User: How does this antibody Fv sit on its target, the manganese transport regulator from Bacillales?

Target: MVISANKEKYLIEIYSNQDNEGYTRVSDLAKSLQVSVPSVSKMAKKLKDEELIEFQRYKMIKLTEKGEEVCKHLLENRHVLVQFLRYIGVDEDKVENEVKSIENTFSRDVIHLIDRFLKNTSME

Starting design: VH: QVQLVQSGAEVKKPGASVKVSCKASGYTSTKAIVEWVRQAPRQGLEWMGEISMDDGTTRLNQKFKDRVTMTRDTSTSTVYMELSSLRSEDTAVYYCARRRPAIVTFYWGQGTLVTVSS VL: DIVMTQTPLSLSVTPGQPASISCRSSQSLRNKVGLSSLYWYLHKPGQPPQLLIYEAFLRDSGVPDRFSGSGSGTDFTLKISRVEAEDVGVYYCMQRLQVPYTFGGGTKVEIK

The two are predicted to dock like this:
Amino acid sequence: MVISANKEKYLIEIYSNQDNEGYTRVSDLAKSLQVSVPSVSKMAKKLKDEELIEFQRYKMIKLTEKGEEVCKHLLENRHVLVQFLRYIGVDEDKVENEVKSIENTFSRDVIHLIDRFLKNTSME
Amino acid sequence: QVQLVQSGAEVKKPGASVKVSCKASGYTSTKAIVEWVRQAPRQGLEWMGEISMDDGTTRLNQKFKDRVTMTRDTSTSTVYMELSSLRSEDTAVYYCARRRPAIVTFYWGQGTLVTVSS
Amino acid sequence: DIVMTQTPLSLSVTPGQPASISCRSSQSLRNKVGLSSLYWYLHKPGQPPQLLIYEAFLRDSGVPDRFSGSGSGTDFTLKISRVEAEDVGVYYCMQRLQVPYTFGGGTKVEIK
């Protein structure tokens, strides 16, 4: 499934902000993404239509099993890019911003090749 | 692939020091981190600290304060962990672990039993 | 120091049945890039510790897919979908967010 960069950003933030019961509040997500609550609600409706979340209007978001799988793949890709940036010597205080700048620019094929490179290098 | 070989078991008296070696073979690396983890009998795992093979900098668990010293010899790909002022509670198996910059893959030594007894 | 609390302390499992181990941290393990710095190790008798799961849910190379990790923030779970005889040992969660890195107290898994 191909998911837009903006949808991916929302899914990662939903996963990152979920509570002990797996729920994410719309207001917390809006604050985390620095967008309006109406913007969050609009995107949540789109994600619900794609069966990636369950959405109780106004209050709570919960990832579906499908949505959770997508988030895990996205976070796996982010991990690869973090490892790569560290490998090439990016300062730790810059890694967060650099990852966010490039994670939606590289194709999945390129990220996979980077992962293979890092794993095959064994030397670091 | 990389193998880590640690020095053999040691028996020490309280107040003595022990120096455990951990030698890597199979490849060379300029950016490896070597970590030390121990396990006392019937206890859990405990992280002691780490040393960078690149520049020799260390990060140590403050629990050990000034009792632990870690050094490396890049020419032999060997790391040393020295624990001084030994106490009976320092009886444990000491493991070295070498990680890559990705921090995903660890190579472990076989463990070194250090027994501290009067 | 970040305190890691594991439950249960031990499990006795019929071969082929699932097992679930919980790990709770005293503070969030979410790092600056949004990943959780939580690791799962298996320590089998007579062997060094073996990494199973890194970043809360990513399996290390060669780890069977019956092992899965989940959770974020402070609450994490390791699941074994079908326990096999080779899975016997003590499981540890470990945080690597800040020095000193700390382990949970361990969960002993045994076969009935």

Expert: The light chain makes most of the contact. Its CDR-L1 loop reaches target E13, R78 and E96, while CDR-L2 lies along the target helix from K72 to H79. The heavy chain touches target Q83 and the C-terminal end. All structures and binding effects here are computed predictions, not measurements. Numbering runs sequentially along each chain.

User: What does light-chain G34D do?

Expert: It gives a large predicted gain and becomes the current lead. The glycine in CDR-L1 only grazes the target, whereas aspartate rests against target I12 and forms salt bridges with R78 and K100. Pairing an acid with these basic residues probably outweighs the contacts lost elsewhere, with target M123 and N20.

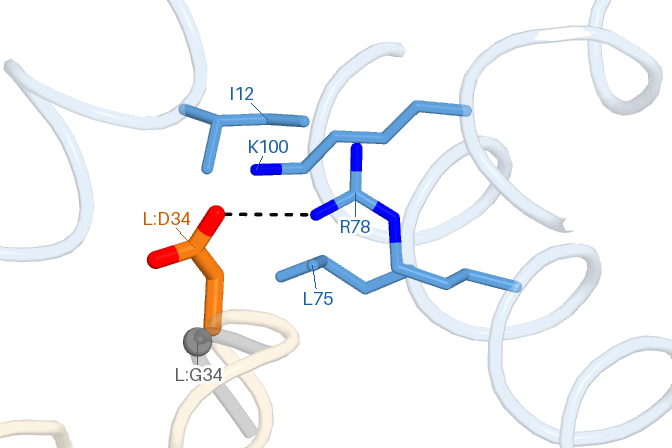
Light-chain G34D, with the old side chain gray, the new one orange, and target I12, L75, R78 and K100 blue. Only one of the repeated predictions is pictured each time, with dashes for its possible hydrogen bonds; only those that persist from model to model count as bonds in the text.

User: And light-chain R30Y?

Expert: This design is far less likely to bind, by the model. Tyrosine keeps the contact with target S16 but loses arginine's salt bridge to E13. That acid also ends up near light-chain D34, so repulsion may add to the cost.

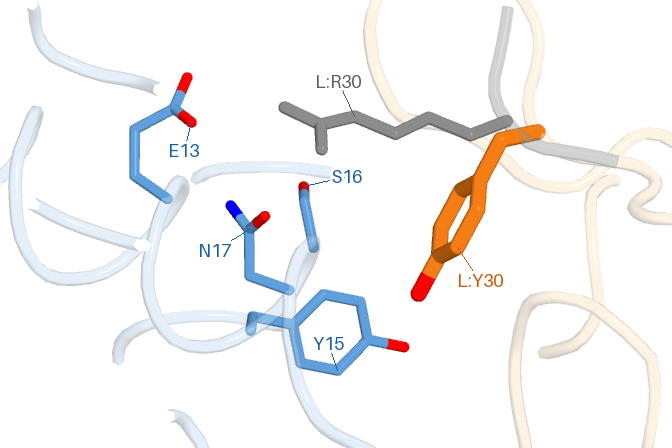
Light-chain R30Y beside target E13, Y15, S16 and N17.

User: What about light-chain F57L?

Expert: It is predicted to diminish binding sharply. In CDR-L2, phenylalanine lies against target K72 and L75; leucine touches Y15 and L75 instead, and contacts with target I12, S16 and S122 disappear elsewhere. The broad ring may seat the loop better on the helix.

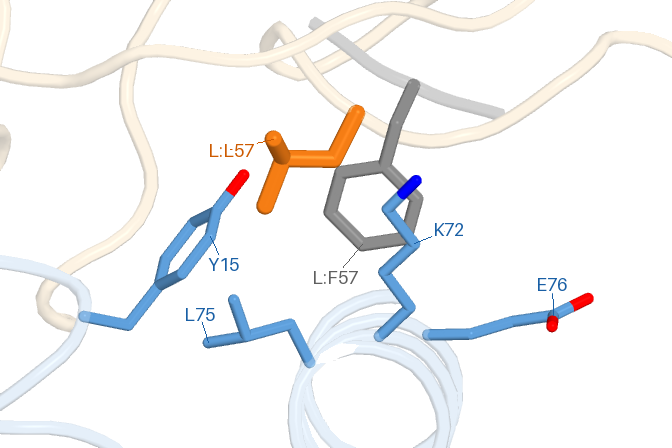
Light-chain F57L near target Y15, K72, L75 and E76.

User: Suppose heavy-chain I103S comes with light-chain K32H and D34F?

Expert: Together they bring a large predicted loss. In the current lead, heavy-chain I103 touches target S122, light-chain K32 skims E96 and K100, and light-chain D34 supplies its salt bridges. The variant cannot be placed reliably, so its contacts are unknown. Losing the acid is a plausible cause, but no substitution is isolated.

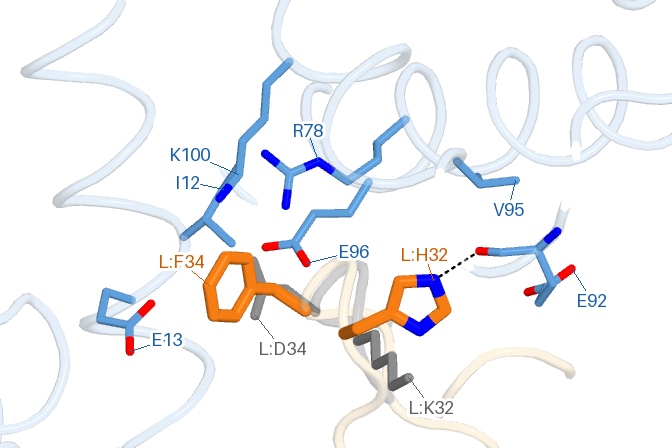
Light-chain D34F and K32H near target I12, R78, E96 and K100.

User: How does light-chain L58M fare?

Expert: It is predicted to boost binding, and joins light-chain D34 in the current lead. Methionine keeps leucine's contacts with target E76 and H79 and adds L75, while neighbouring light-chain F57 gains E76. A flexible, unbranched side chain may follow this helix more closely.

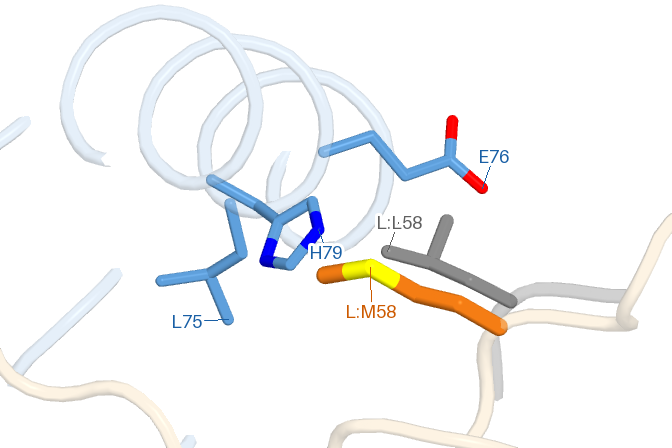
Light-chain L58M with target L75, E76 and H79.

User: And heavy-chain V104L?

Expert: Predicted binding is about the same, so valine stays. This CDR-H3 residue brushes target H79 and Q83, and the longer leucine merely brushes Q83.

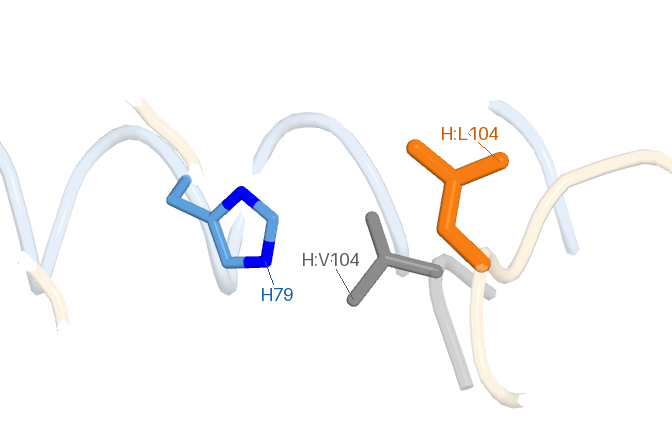
Heavy-chain V104L near target H79.

User: What happens with light-chain F57D?

Expert: The design is expected to be a much weaker binder. Phenylalanine contacts target Y15, K72, L75 and E76 in the current lead, while the variant has no dependable placement. A small acid probably covers L75 poorly and may be repelled by E76.

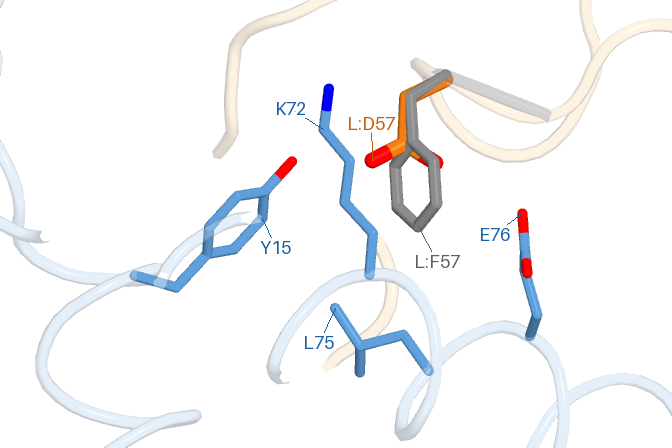
Light-chain F57D laid onto the earlier design's pose, with target Y15, K72, L75 and E76.

User: And light-chain Y54Q?

Expert: It is predicted to be harmless, without improving on the current lead. The framework tyrosine leans on target H79, which glutamine hardly reaches, suggesting that this contact contributes little.

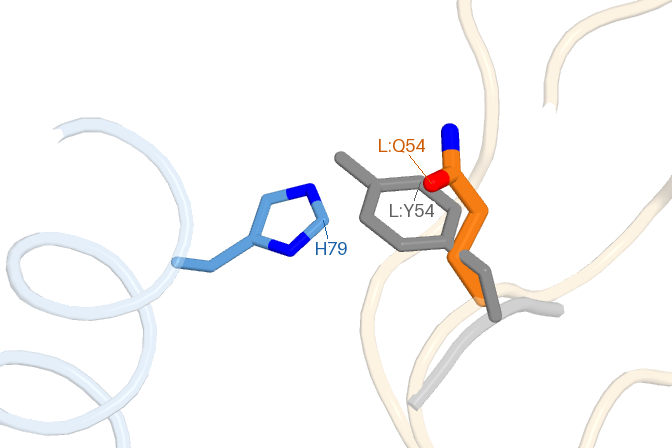
Light-chain Y54Q beside target H79.

User: What about heavy-chain K31R, P101K and I103F together?

Expert: This design is more likely to bind, by the model, and becomes the current lead. In CDR-H1, arginine hydrogen-bonds to the backbone of target R86 and Y87, where lysine has no consistent contact. In CDR-H3, position 101 goes from no lasting contact to grazing target R86, and phenylalanine extends isoleucine's contact with target S122 to Y87 and L118.

Some contacts shift elsewhere: heavy-chain A102 gains target Y87, for example, while light-chain M58 loses L75. The hydrogen bonds and wider nonpolar contact could both help, but no substitution can take sole credit.

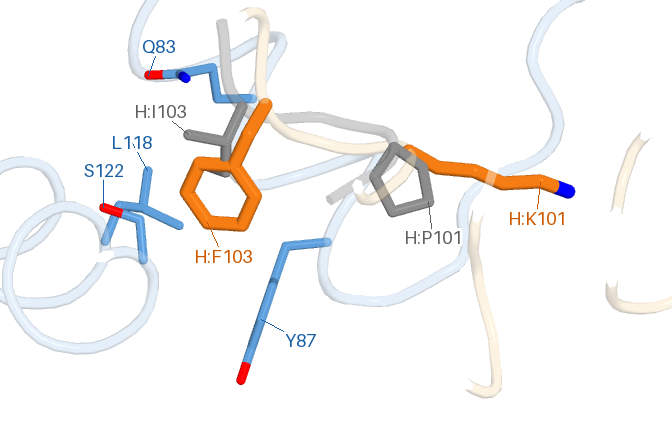
Heavy-chain I103F and P101K with target Q83, Y87, L118 and S122.

User: What does heavy-chain R100A do?

Expert: It makes little predicted difference, and the current lead stands. Arginine hydrogen-bonds to the backbone of target T121, while alanine only skims E124. That CDR-H3 bond appears dispensable.

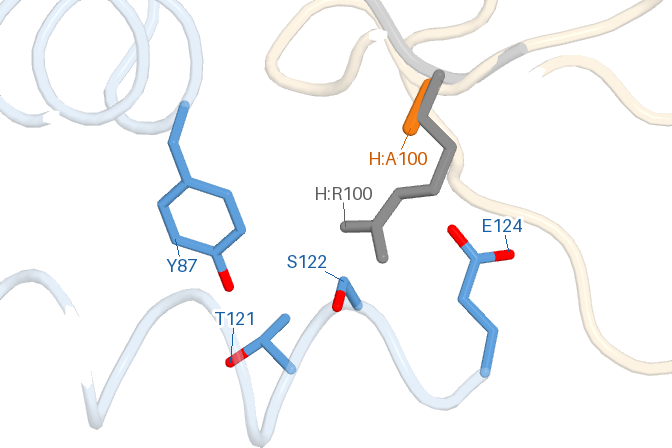
Heavy-chain R100A near target Y87, T121, S122 and E124.

User: And heavy-chain R31K, A102G and F103L together?

Expert: The design is about as likely to bind, by the model, and is not carried forward. Lysine loses arginine's bonds to the target backbone. Glycine keeps alanine's backbone hydrogen bond to target Q83 but gives up contact with R86 and Y87. Leucine covers the same target residues as phenylalanine, plus T121. New hydrogen bonds from heavy-chain R100 and Y107 to the target backbone may offset the losses.

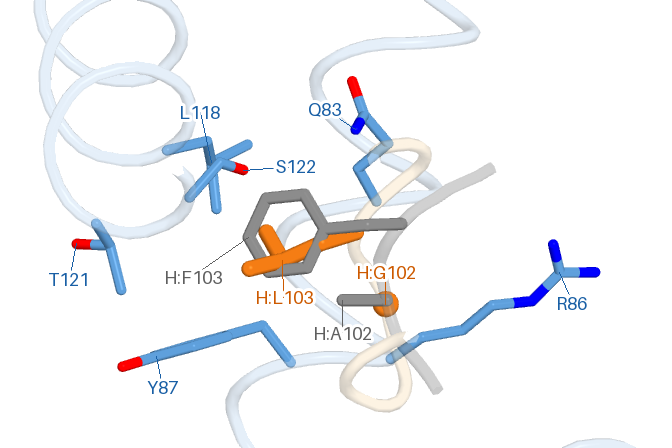
Heavy-chain F103L and A102G with target Q83, R86, Y87, L118, T121 and S122.

User: How about light-chain V33Y?

Expert: It is predicted to be neutral, so valine remains. Both residues touch target E96 and hydrogen-bond through their backbone to R78. Tyrosine adds contact with target R78, V82 and V95, but hydrogen bonds to target Y87 and K100 vanish elsewhere, possibly cancelling any benefit.

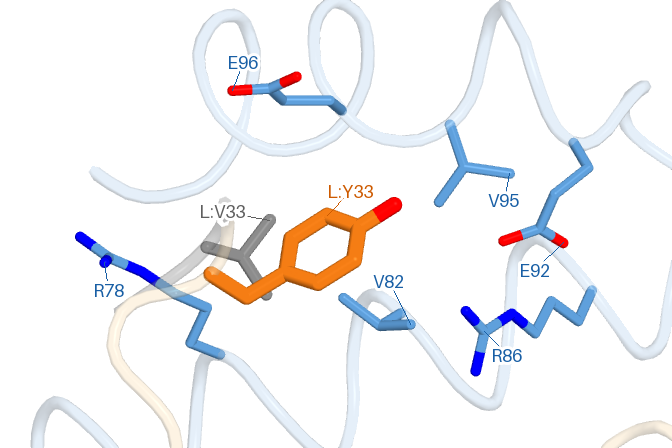
Light-chain V33Y among target R78, V82, V95 and E96.

User: What does light-chain F57L do in the current lead?

Expert: It is again predicted to be harmful, though less severely. Leucine retains target K72 and L75 but misses E76, and several contacts elsewhere rearrange. In both backgrounds, it seems to cover less of the helix than the ring does.

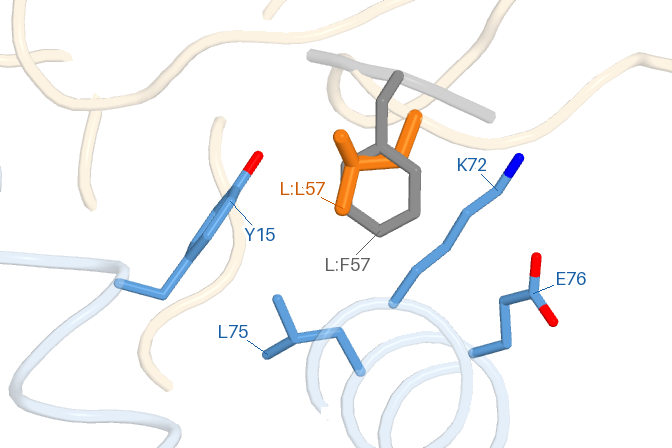
Light-chain F57L beside target Y15, K72, L75 and E76.

User: And light-chain F57R?

Expert: The result is a large predicted loss. Arginine still touches target K72, hydrogen-bonds to its backbone and forms a salt bridge with E76, but loses phenylalanine's contact with L75. These polar bonds apparently cannot replace the ring's fit.

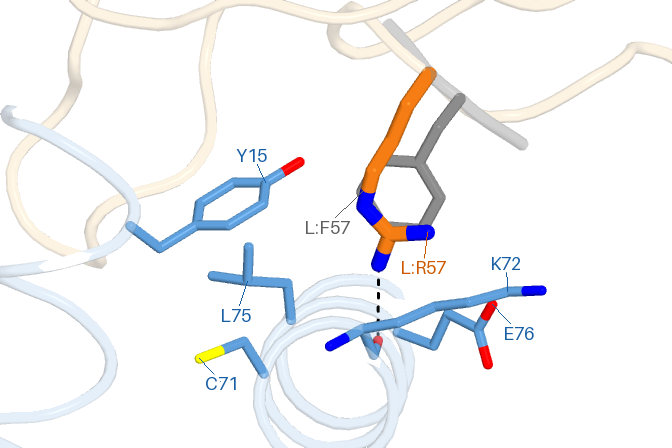
Light-chain F57R with target Y15, C71, K72, L75 and E76.

User: What about heavy-chain R100N?

Expert: Expected binding is essentially unchanged, so arginine stays. Asparagine loses the bond to target T121 and finds no regular partner. As with alanine, the loss seems to matter little.

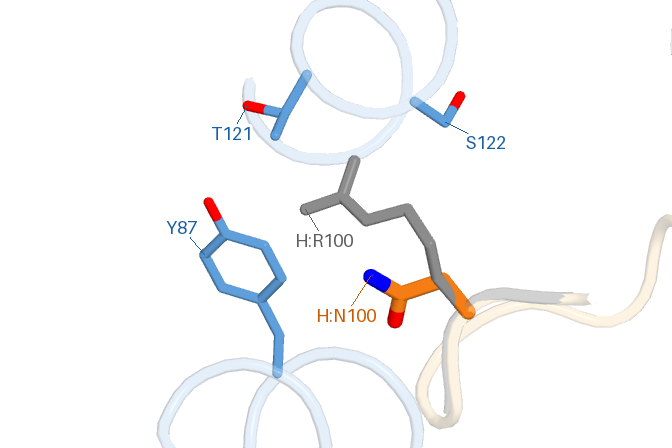
Heavy-chain R100N near target Y87, T121 and S122.

User: Which design comes out best overall?

Expert: The one carrying light-chain G34D and L58M with heavy-chain K31R, P101K and I103F. It is expected to be a much stronger binder than the start, and its interface is modelled with confidence.

Best design: VH: QVQLVQSGAEVKKPGASVKVSCKASGYTSTRAIVEWVRQAPRQGLEWMGEISMDDGTTRLNQKFKDRVTMTRDTSTSTVYMELSSLRSEDTAVYYCARRRKAFVTFYWGQGTLVTVSS VL: DIVMTQTPLSLSVTPGQPASISCRSSQSLRNKVDLSSLYWYLHKPGQPPQLLIYEAFMRDSGVPDRFSGSGSGTDFTLKISRVEAEDVGVYYCMQRLQVPYTFGGGTKVEIK

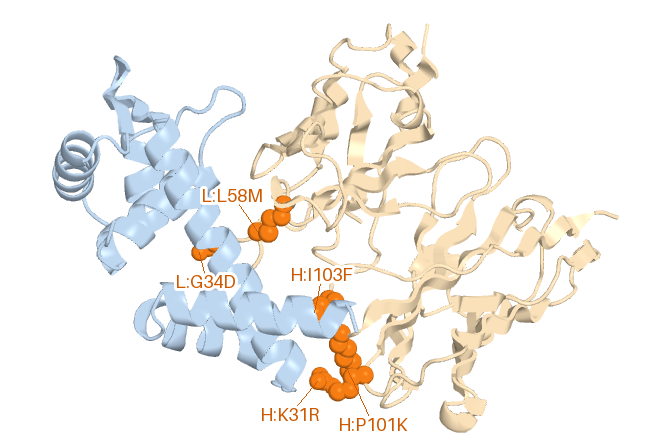
The whole final complex, with the target pale blue, the binder pale orange and side chains that differ from the start as orange spheres.

User: What does this target want from a binder?

Expert: The predictions favor complementary charges in CDR-L1: an acid at light-chain 34 facing target R78, and arginine at light-chain 30 facing E13. Along the target helix from K72 to H79, they favor phenylalanine at light-chain 57 and flexible, nonpolar methionine at 58.

Around target R86, Y87 and L118, they favor heavy-chain R31, K101 and F103 as a set, although a combination with K31, G102 and L103 does about as well. Both put a bulky nonpolar residue at 103. Heavy-chain 100 and 104 and light-chain 33 and 54 tolerate the substitutions tried.

The predictions argue against removing the CDR-L1 charge pairs or exchanging the light-chain F57 ring for a smaller or charged side chain, even one that makes a new salt bridge.